The target is a bacterial 2Fe-2S ferredoxin, a small iron-sulfur protein of a family that carries electrons. The site approached by the nanobody binder combines an acidic helix bearing two exposed leucines with a neighbouring cysteine-rich loop.

The target sequence is MAKVTYITPSGNEVVVEDAIGNLMEIAREYDVEGIEGACSGCCSCATCHVRVKAEWLDKTGRATEAEQDLIDLESGTDERSRLSCQIEMSDELDGLVVEVAPF

The starting nanobody is QVQLQESGGGLVQAGGSLRLSCAASGTTLRFLPVGWYRQAPGKERELVAGILSYDRTRYADSVKSRFTISRDNAKNTVYLQMNSLKPEDTAVYYCAAYEVSPRLYSYWGQGTQVTVSS

Folding the sequences together gives this model.
């Protein structure tokens, strides 16, 4: 079982102790501020971005070229930005902390 | 299979207008993010305009207020209306559409040339 913490745009923390699924699905289940999934969880509206701290990039992986292009389309570039639906929680990500992008 | 086809490019005098079209087959663009990009010779491809799910739009600063992106779901087509064209808008223009689930893919057209003479 793996824990993830979301840091919301208002600065609050939402901690999910037994996170299962991708980061967007989890955030919607726990009503994380800033991840709304206006397209019902399809991650193609600009409301699903998270920023991953540098220490976690090796374990989460980096955005593919296509993912980076979509992020650039939606908000602009940041090497730490990821689409929340593209990060699947696993035991290797236990303790992951992500920042919800303000939109 | 998904195919995107750009059209509407051509030669136009500075100050003129063109309307580019990006028509899709093999998928519906209704819910997909779509971007217009351009690449001038010797330069990197750059984003020009985007239309997101539920029709939120974004524009590069260099084209803001001159270009308008729109979507016609009945024709499965995304448009780029380009007004007040300048020679620096000369480029090959590409459209791309993004499908996110279950795996993120991008689909690209072949490009349409826009040439703006002074």
């Amino acid at each position: 079982m793996a824990k993830v913490t979301y840091i919301t745009p208002s600065g609050n923390e939402v901690v999910v102790e037994d996170a299962i699924g991708n980061l967007m699905e989890i955030a919607r289940e726990y009503d994380v501020e800033g991840i709304e999934g206006a397209c019902s969880g399809c991650c193609s509206c600009a409301t699903c971005h998270v920023r991953v701290k540098a220490e976690w990039l090796d374990k989460t992986g980096r955005a593919t070229e296509a993912e980076q292009d979509l992020i650039d389309l939606e908000s602009g570039t940041d090497e730490r930005s990821r689409l929340s639906c593209q990060i699947e929680m696993s035991d290797e990500l236990d303790g992951l902390v992500v920042e919800v992008a303000p939109f | 299979q998904v195919q995107l086809q750009e059209s509407g490019g051509g030669l136009v005098q500075a100050g003129g207008s063109l309307r580019l079209s990006c028509a899709a087959s093999g998928t519906t663009l209704r819910f997909l993010p779509v971007g217009w990009y351009r690449q001038a010779p010797g330069k990197e491809r750059e984003l020009v305009a985007g239309i997101l799910s539920y029709d939120r739009t974004r524009y590069a600063d260099s084209v803001k207020s001159r270009f308008t992106i729109s979507r016609d779901n009945a024709k499965n087509t995304v448009y780029l209306q380009m007004n007040s064209l300048k020679p620096e808008d000369t480029a090959v223009y590409y459209c791309a559409a993004y499908e996110v689930s279950p795996r993120l893919y991008s689909y690209w057209g072949q490009g349409t040339q826009v040439t703006v003479s002074s």

All structures and effects on binding described here are computed, and none has been measured. Numbering is sequential along each chain and follows no antibody scheme.

In the starting model, binder Y98 in CDR3 lies across target D69, L70 and L73 on the helix, while framework R45 forms a salt bridge with D69. Binder L47 and L52 also meet target L73, and binder F31, P33, S53 and V100 engage the loop around target S44. Each step edits the running best, initially this design, and is judged against it.

The first step, L104->V in CDR3, is expected to enhance affinity. Leucine rests against target A66 and E67; valine keeps both, adds L70 and Q86, and makes a backbone hydrogen bond to Q86. Binder P102 gains a similar bond, although binder R58 loses target S75. The shorter side chain probably lets CDR3 settle closer to the target. The edit is carried forward.

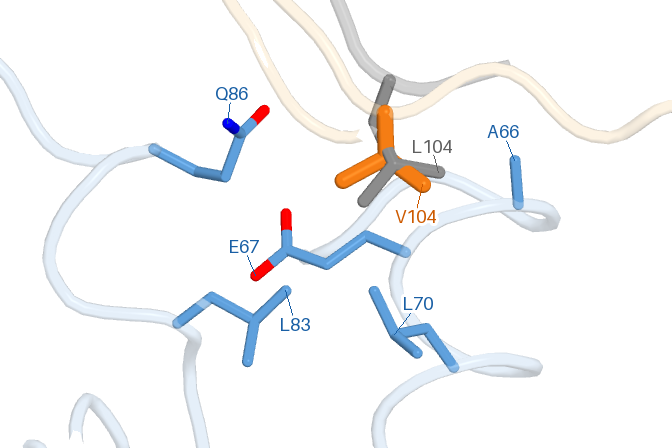
L104->V beside target A66, E67, L70 and Q86, with the old side chain in gray, the new one in orange and target residues in blue. The close-ups each come from a single predicted structure, whose polar contacts are dashed; the text goes by what most predictions agree on, which may be fewer bonds.

Combining L52->I in CDR2 with P102->V and V104->T in CDR3 is expected to reduce affinity sharply. The original residues contact target L73, Q86 and the helix around A66, but the variant cannot be placed reliably. A threonine hydroxyl may suit the surface of target L70 less well than a valine methyl, though the cause is not isolated.

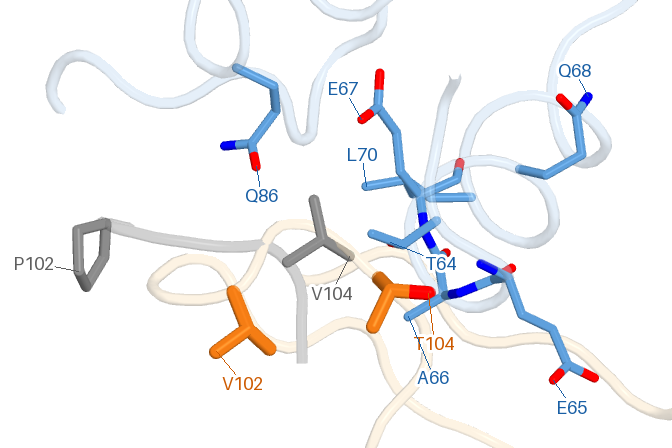
V104->T and P102->V, overlaid on the earlier design's pose, near target A66, E67, L70 and Q86.

With L52->I, Y54->F and V100->I, predicted affinity is essentially unchanged. Binder I52 still meets target L73. Lacking the hydroxyl, F54 stays against target A38 but loses the hydrogen bond to its backbone and the contact with C45. Binder I100 keeps target C43 and exchanges S44 and Q86 for L70 and C85. Gains and losses may cancel, and the running best stands.

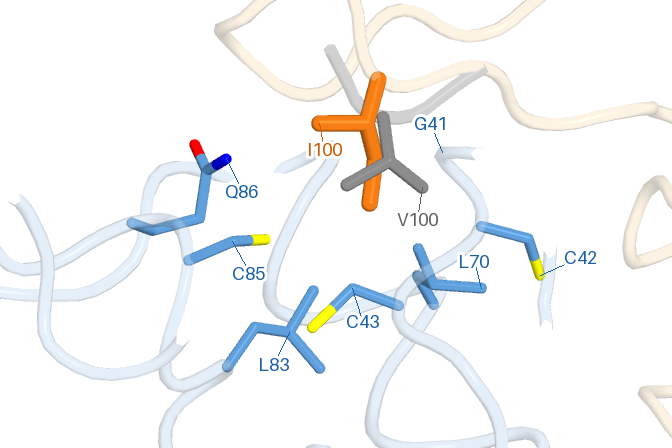
V100->I among target C43, L70, C85 and Q86.

The edits G35->D, Y54->H and Y98->W are expected to reduce affinity greatly. No dependable pose emerges, so new contacts cannot be read. In the running best, binder Y54 meets target A38 and C45, Y98 covers the helix, and G35 in CDR1 grazes target L73. A charge beside that leucine, or a bulkier ring over it, could disrupt the fit.

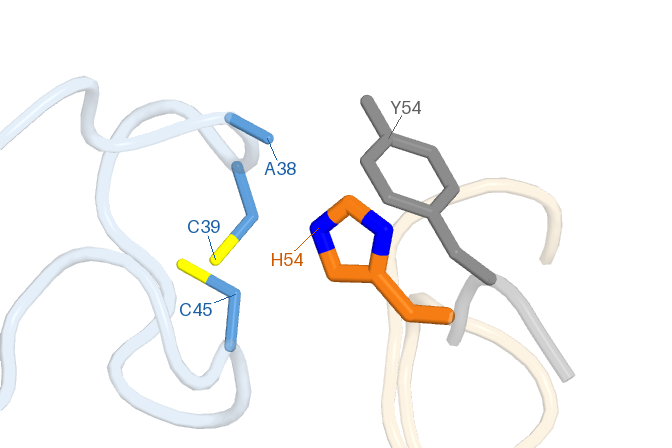
Y54->H beside target A38, C39 and C45.

Together, T28->I, V104->L and Y105->R are expected to reduce affinity. Binder positions 28 and 105 make no lasting contact before or after. The restored leucine loses target L70 and the backbone bond to Q86, and the backbone bonds from binder F31 and P102 also disappear, though V100 gains target C42. This largely reverses the first step, which points to the leucine.

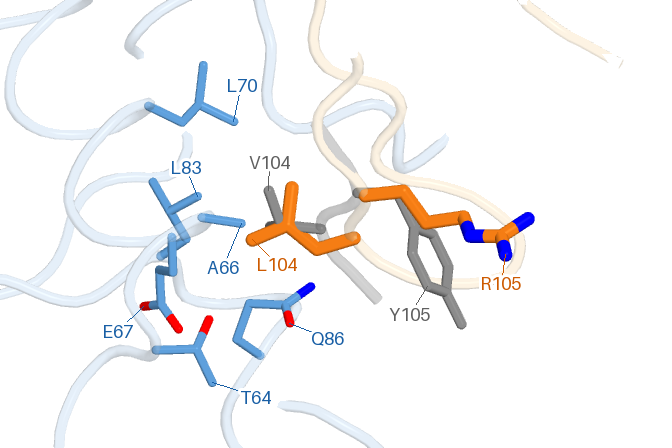
V104->L and Y105->R near target A66, E67, L70 and Q86.

A related step, T28->I, R103->D and V104->L, is expected to reduce affinity by a large margin. The same L70 contact and backbone bonds are lost, and binder Y54 no longer packs against target A38, although L52 gains target E74. Binder R103 only brushes target Q86, and D103 holds no contact. Contacts hardly explain the steeper fall, but reversing a positive charge near an acidic helix may contribute.

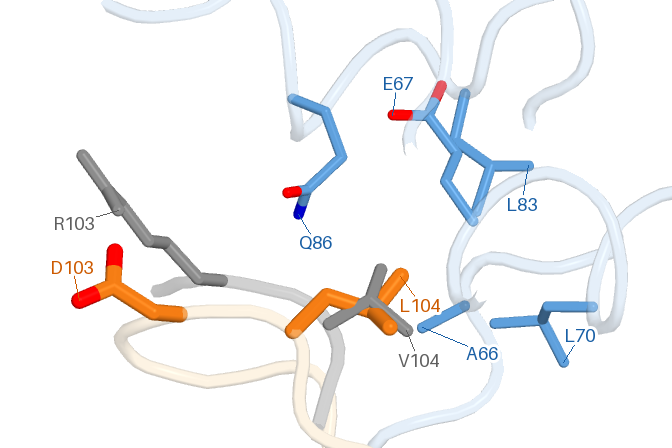
V104->L and R103->D near target A66, E67, L70 and Q86.

The set Y54->D, R58->N, P102->R and R103->P is expected to enhance affinity. In CDR2, binder R58 hydrogen-bonds to the backbone of target D72, whereas the shorter N58 bonds to that of L73. In CDR3, proline and arginine trade places: R102 now lies near target E88, and binder S101 takes over the backbone bond to target Q86 from position 102. Meanwhile D54 keeps only faint contact with target A38 and C45, and binder F31 loses its bond to target S44. Better placement of CDR3 and its charge is plausible, but no edit can be credited alone. All four enter the running best.

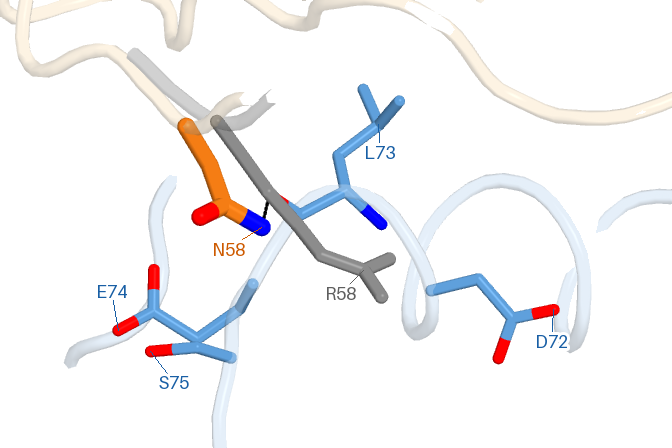
R58->N beside target D72, L73, E74 and S75.

After V34->P, L52->V and P103->K, expected affinity is greatly reduced, and the model finds no trustworthy arrangement of the complex. Binder V34 and P103 have only marginal contacts, while L52 rests on target L73. Proline at 34 may distort the nanobody's backbone, and removing it at 103 may loosen CDR3.

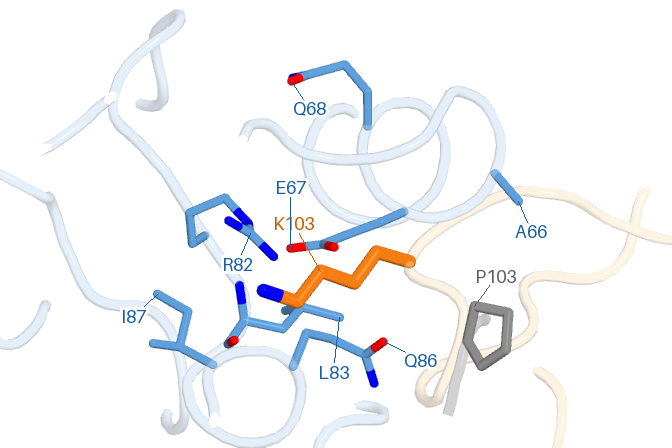
P103->K, overlaid on the earlier design's pose, near target E67, L83 and Q86.

Introducing R56->Y, R102->H and V104->Q is also expected to reduce affinity severely. Binder Y56 gives up a salt bridge to target E74 for packing against A46 and E74 and hydrogen bonds to S75. Binder Q104 bonds to target T64 and Q86 but leaves A66, E67 and L70; H102 makes no steady contact, and S101 loses its backbone bond. The added hydrogen bonds apparently cannot replace the charge pair and the nonpolar fit.

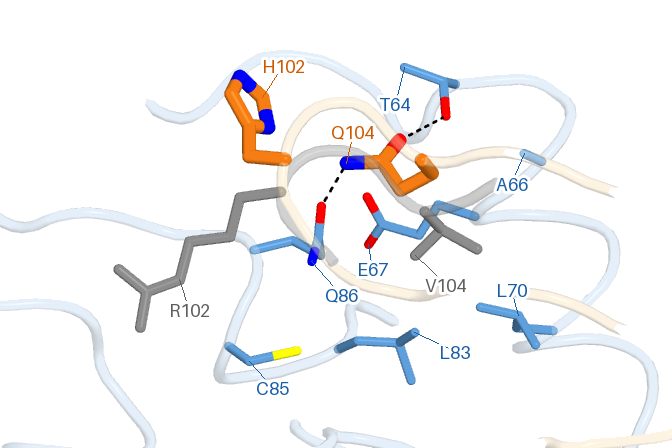
V104->Q and R102->H near target T64, A66, L70 and Q86.

The step N58->R, P103->H and V104->L is expected to reduce affinity. Binder R58 returns to the backbone of target D72 and lies against L73 and E74, while position 103 loses its light touch on target Q86. Binder L104 keeps target A66 and E67 but loses L70 and Q86, again suggesting that leucine is too long here.

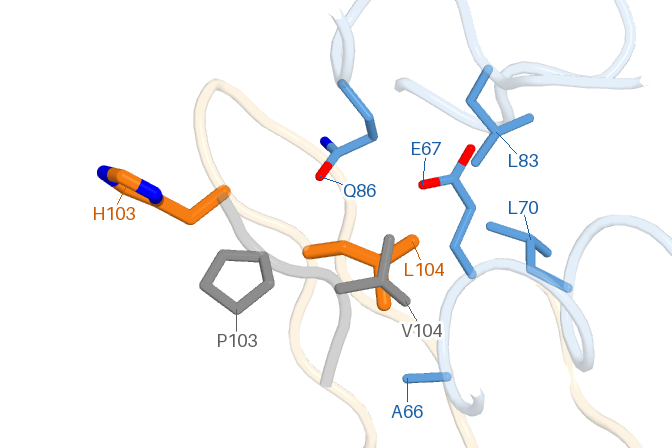
V104->L and P103->H near target A66, E67, L70 and Q86.

On its own, Y98->V is expected to reduce affinity. Valine retains target D69 and L70 but no longer reaches L73, and binder V104 loses target L70. A new hydrogen bond from binder S106 to target D69 does not make up the difference. Position 98 seems to need enough bulk to span both leucines.

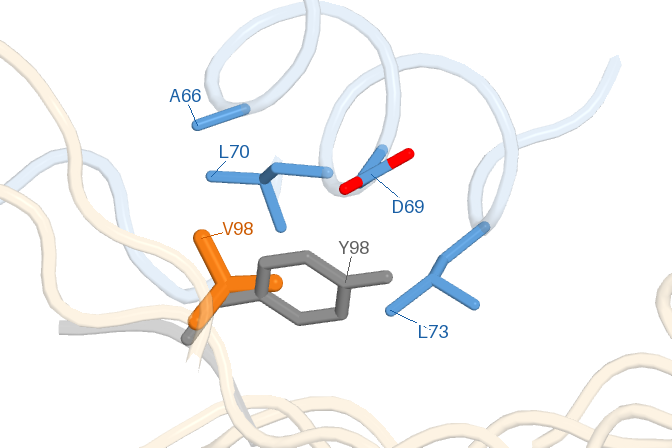
Y98->V against target D69, L70 and L73.

The single edit L52->F is expected to leave affinity about the same. The ring keeps target L73 and adds C45 and E74. Binder V100 gains target C42 and L70 as V104 loses L70, so the larger residue appears to fit without net benefit. The edit is not kept.

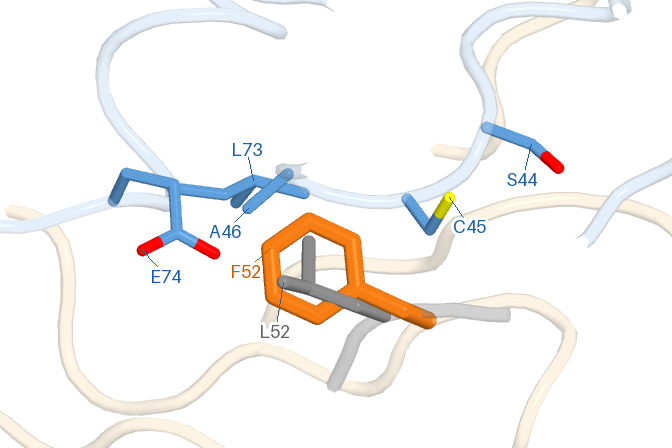
L52->F among target C45, A46, L73 and E74.

For S106->A in CDR3, no appreciable change in affinity is predicted. Both residues only skim target A66, suggesting that the hydroxyl matters little. The running best retains serine.

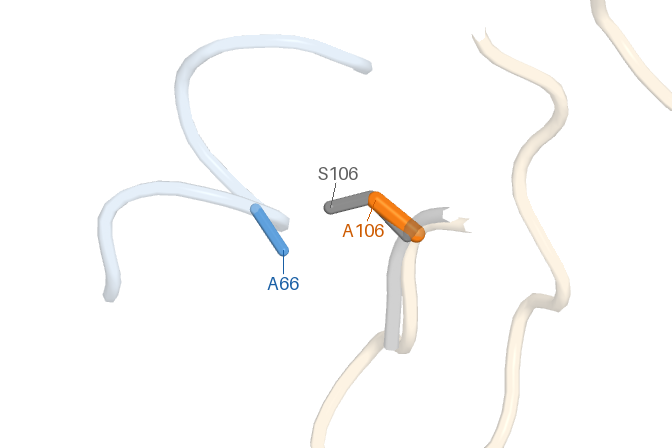
S106->A beside target A66.

Applied jointly, V34->L, S53->Q, Y98->L and R102->S are expected to reduce affinity. Binder L98 preserves the helix contacts of tyrosine, and position 34 remains marginal. Binder Q53 still bonds to target S44 but no longer to its backbone, and S102 removes the positive charge near target E88. Elsewhere, binder Y37, R45 and N58 gain contacts with the helix, so the contacts give no clear explanation.

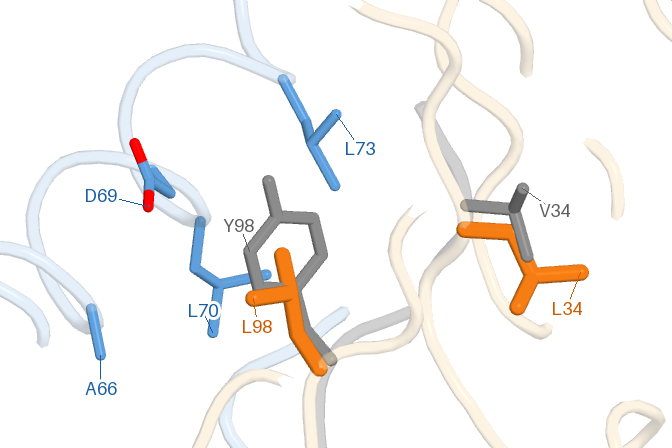
Y98->L and V34->L near target D69, L70 and L73.

The combination L52->F, Y98->F and Y105->R is expected to enhance affinity. Binder F52 extends from target L73 to A46 and E74, and F98 keeps target D69, L70 and L73. In the framework, Y37 now bonds to the backbone of target D69 and meets L73, while W108 rests against D69. Binder R105 loses the tyrosine's faint contact with target A66. Since L52->F alone is neutral, the gain probably involves the other edits: shedding the hydroxyl at 98 may let the framework approach, and arginine may complement the acidic surface from a distance. All three are carried forward.

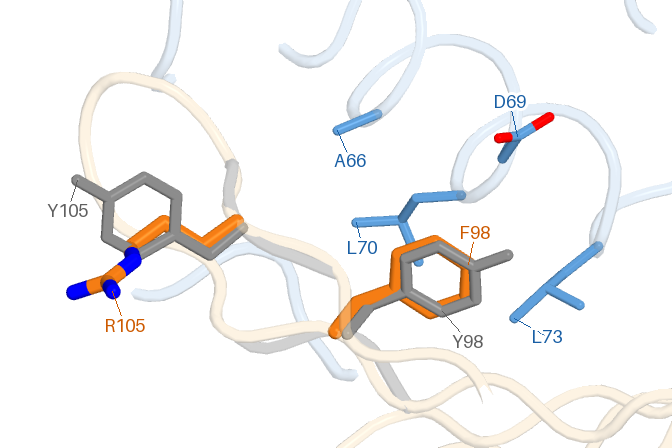
Y98->F and Y105->R near target A66, D69, L70 and L73.

With S53->D in CDR2, affinity is expected to hold roughly steady. In this running best the serine only grazes target C39, S44 and C45, whereas aspartate hydrogen-bonds to S44. The cost of removing water from a carboxylate may offset that bond, and the edit is not adopted.

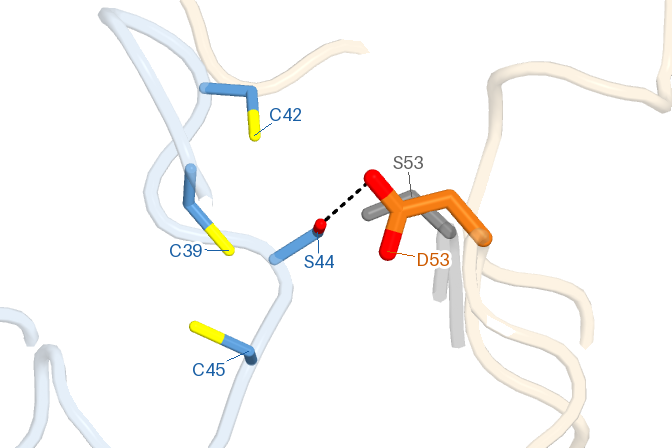
S53->D beside target C39, S44 and C45.

Making G35->E, G50->I and V104->L is expected to reduce affinity drastically, and leaves the binding geometry unresolved. Both binder glycines lie at the edge of contact with target L73, so side chains there may crowd it. Leucine at 104, already unfavourable, may add to the loss.

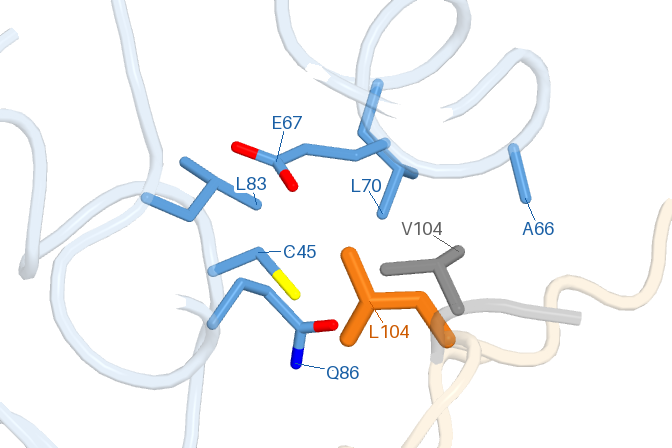
V104->L near target A66, E67, L70 and Q86.

The best design overall carries L52->F, Y54->D, R58->N, Y98->F, P102->R, R103->P, L104->V and Y105->R. Its interface is modelled with confidence, and its predicted affinity is far higher than that of the start.

Its sequence is QVQLQESGGGLVQAGGSLRLSCAASGTTLRFLPVGWYRQAPGKERELVAGIFSDDRTNYADSVKSRFTISRDNAKNTVYLQMNSLKPEDTAVYYCAAFEVSRPVRSYWGQGTQVTVSS

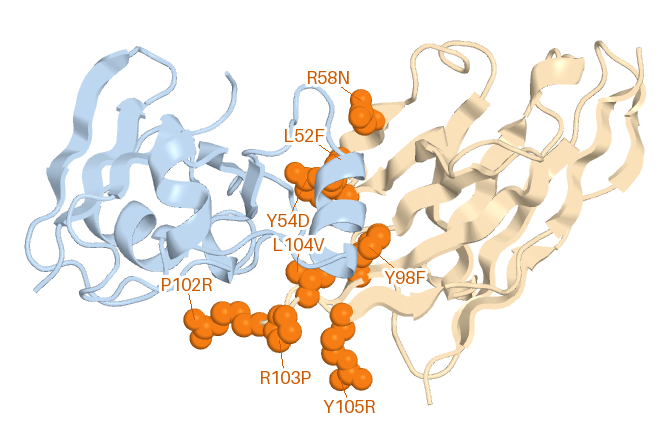
The whole final complex, with the target in pale blue, the binder in pale orange and side chains that differ from the start as orange spheres.

The predictions favour a binder that covers target L70 and L73 with closely fitted nonpolar side chains. The clearest preferences are for compact valine at binder position 104 and for a residue at 98 large enough to span both leucines, phenylalanine in the best design. Binder P33, Y37, L47 and either leucine or phenylalanine at 52 complete this patch. Around it, binder R45, R56 and R102 pair with target D69, E74 and E88, binder N58 bonds to the backbone of target L73, and the CDR3 backbone holds target Q86. Binder positions 53 and 106 tolerate aspartate and alanine respectively. The predictions disfavour leucine at 104 and valine at 98. With less certainty, because these edits come only in combinations, they also disfavour polar residues at 104, aspartate at 103, proline at 34, loss of the arginine at 56, and acidic or bulky replacements for the glycines at 35 and 50.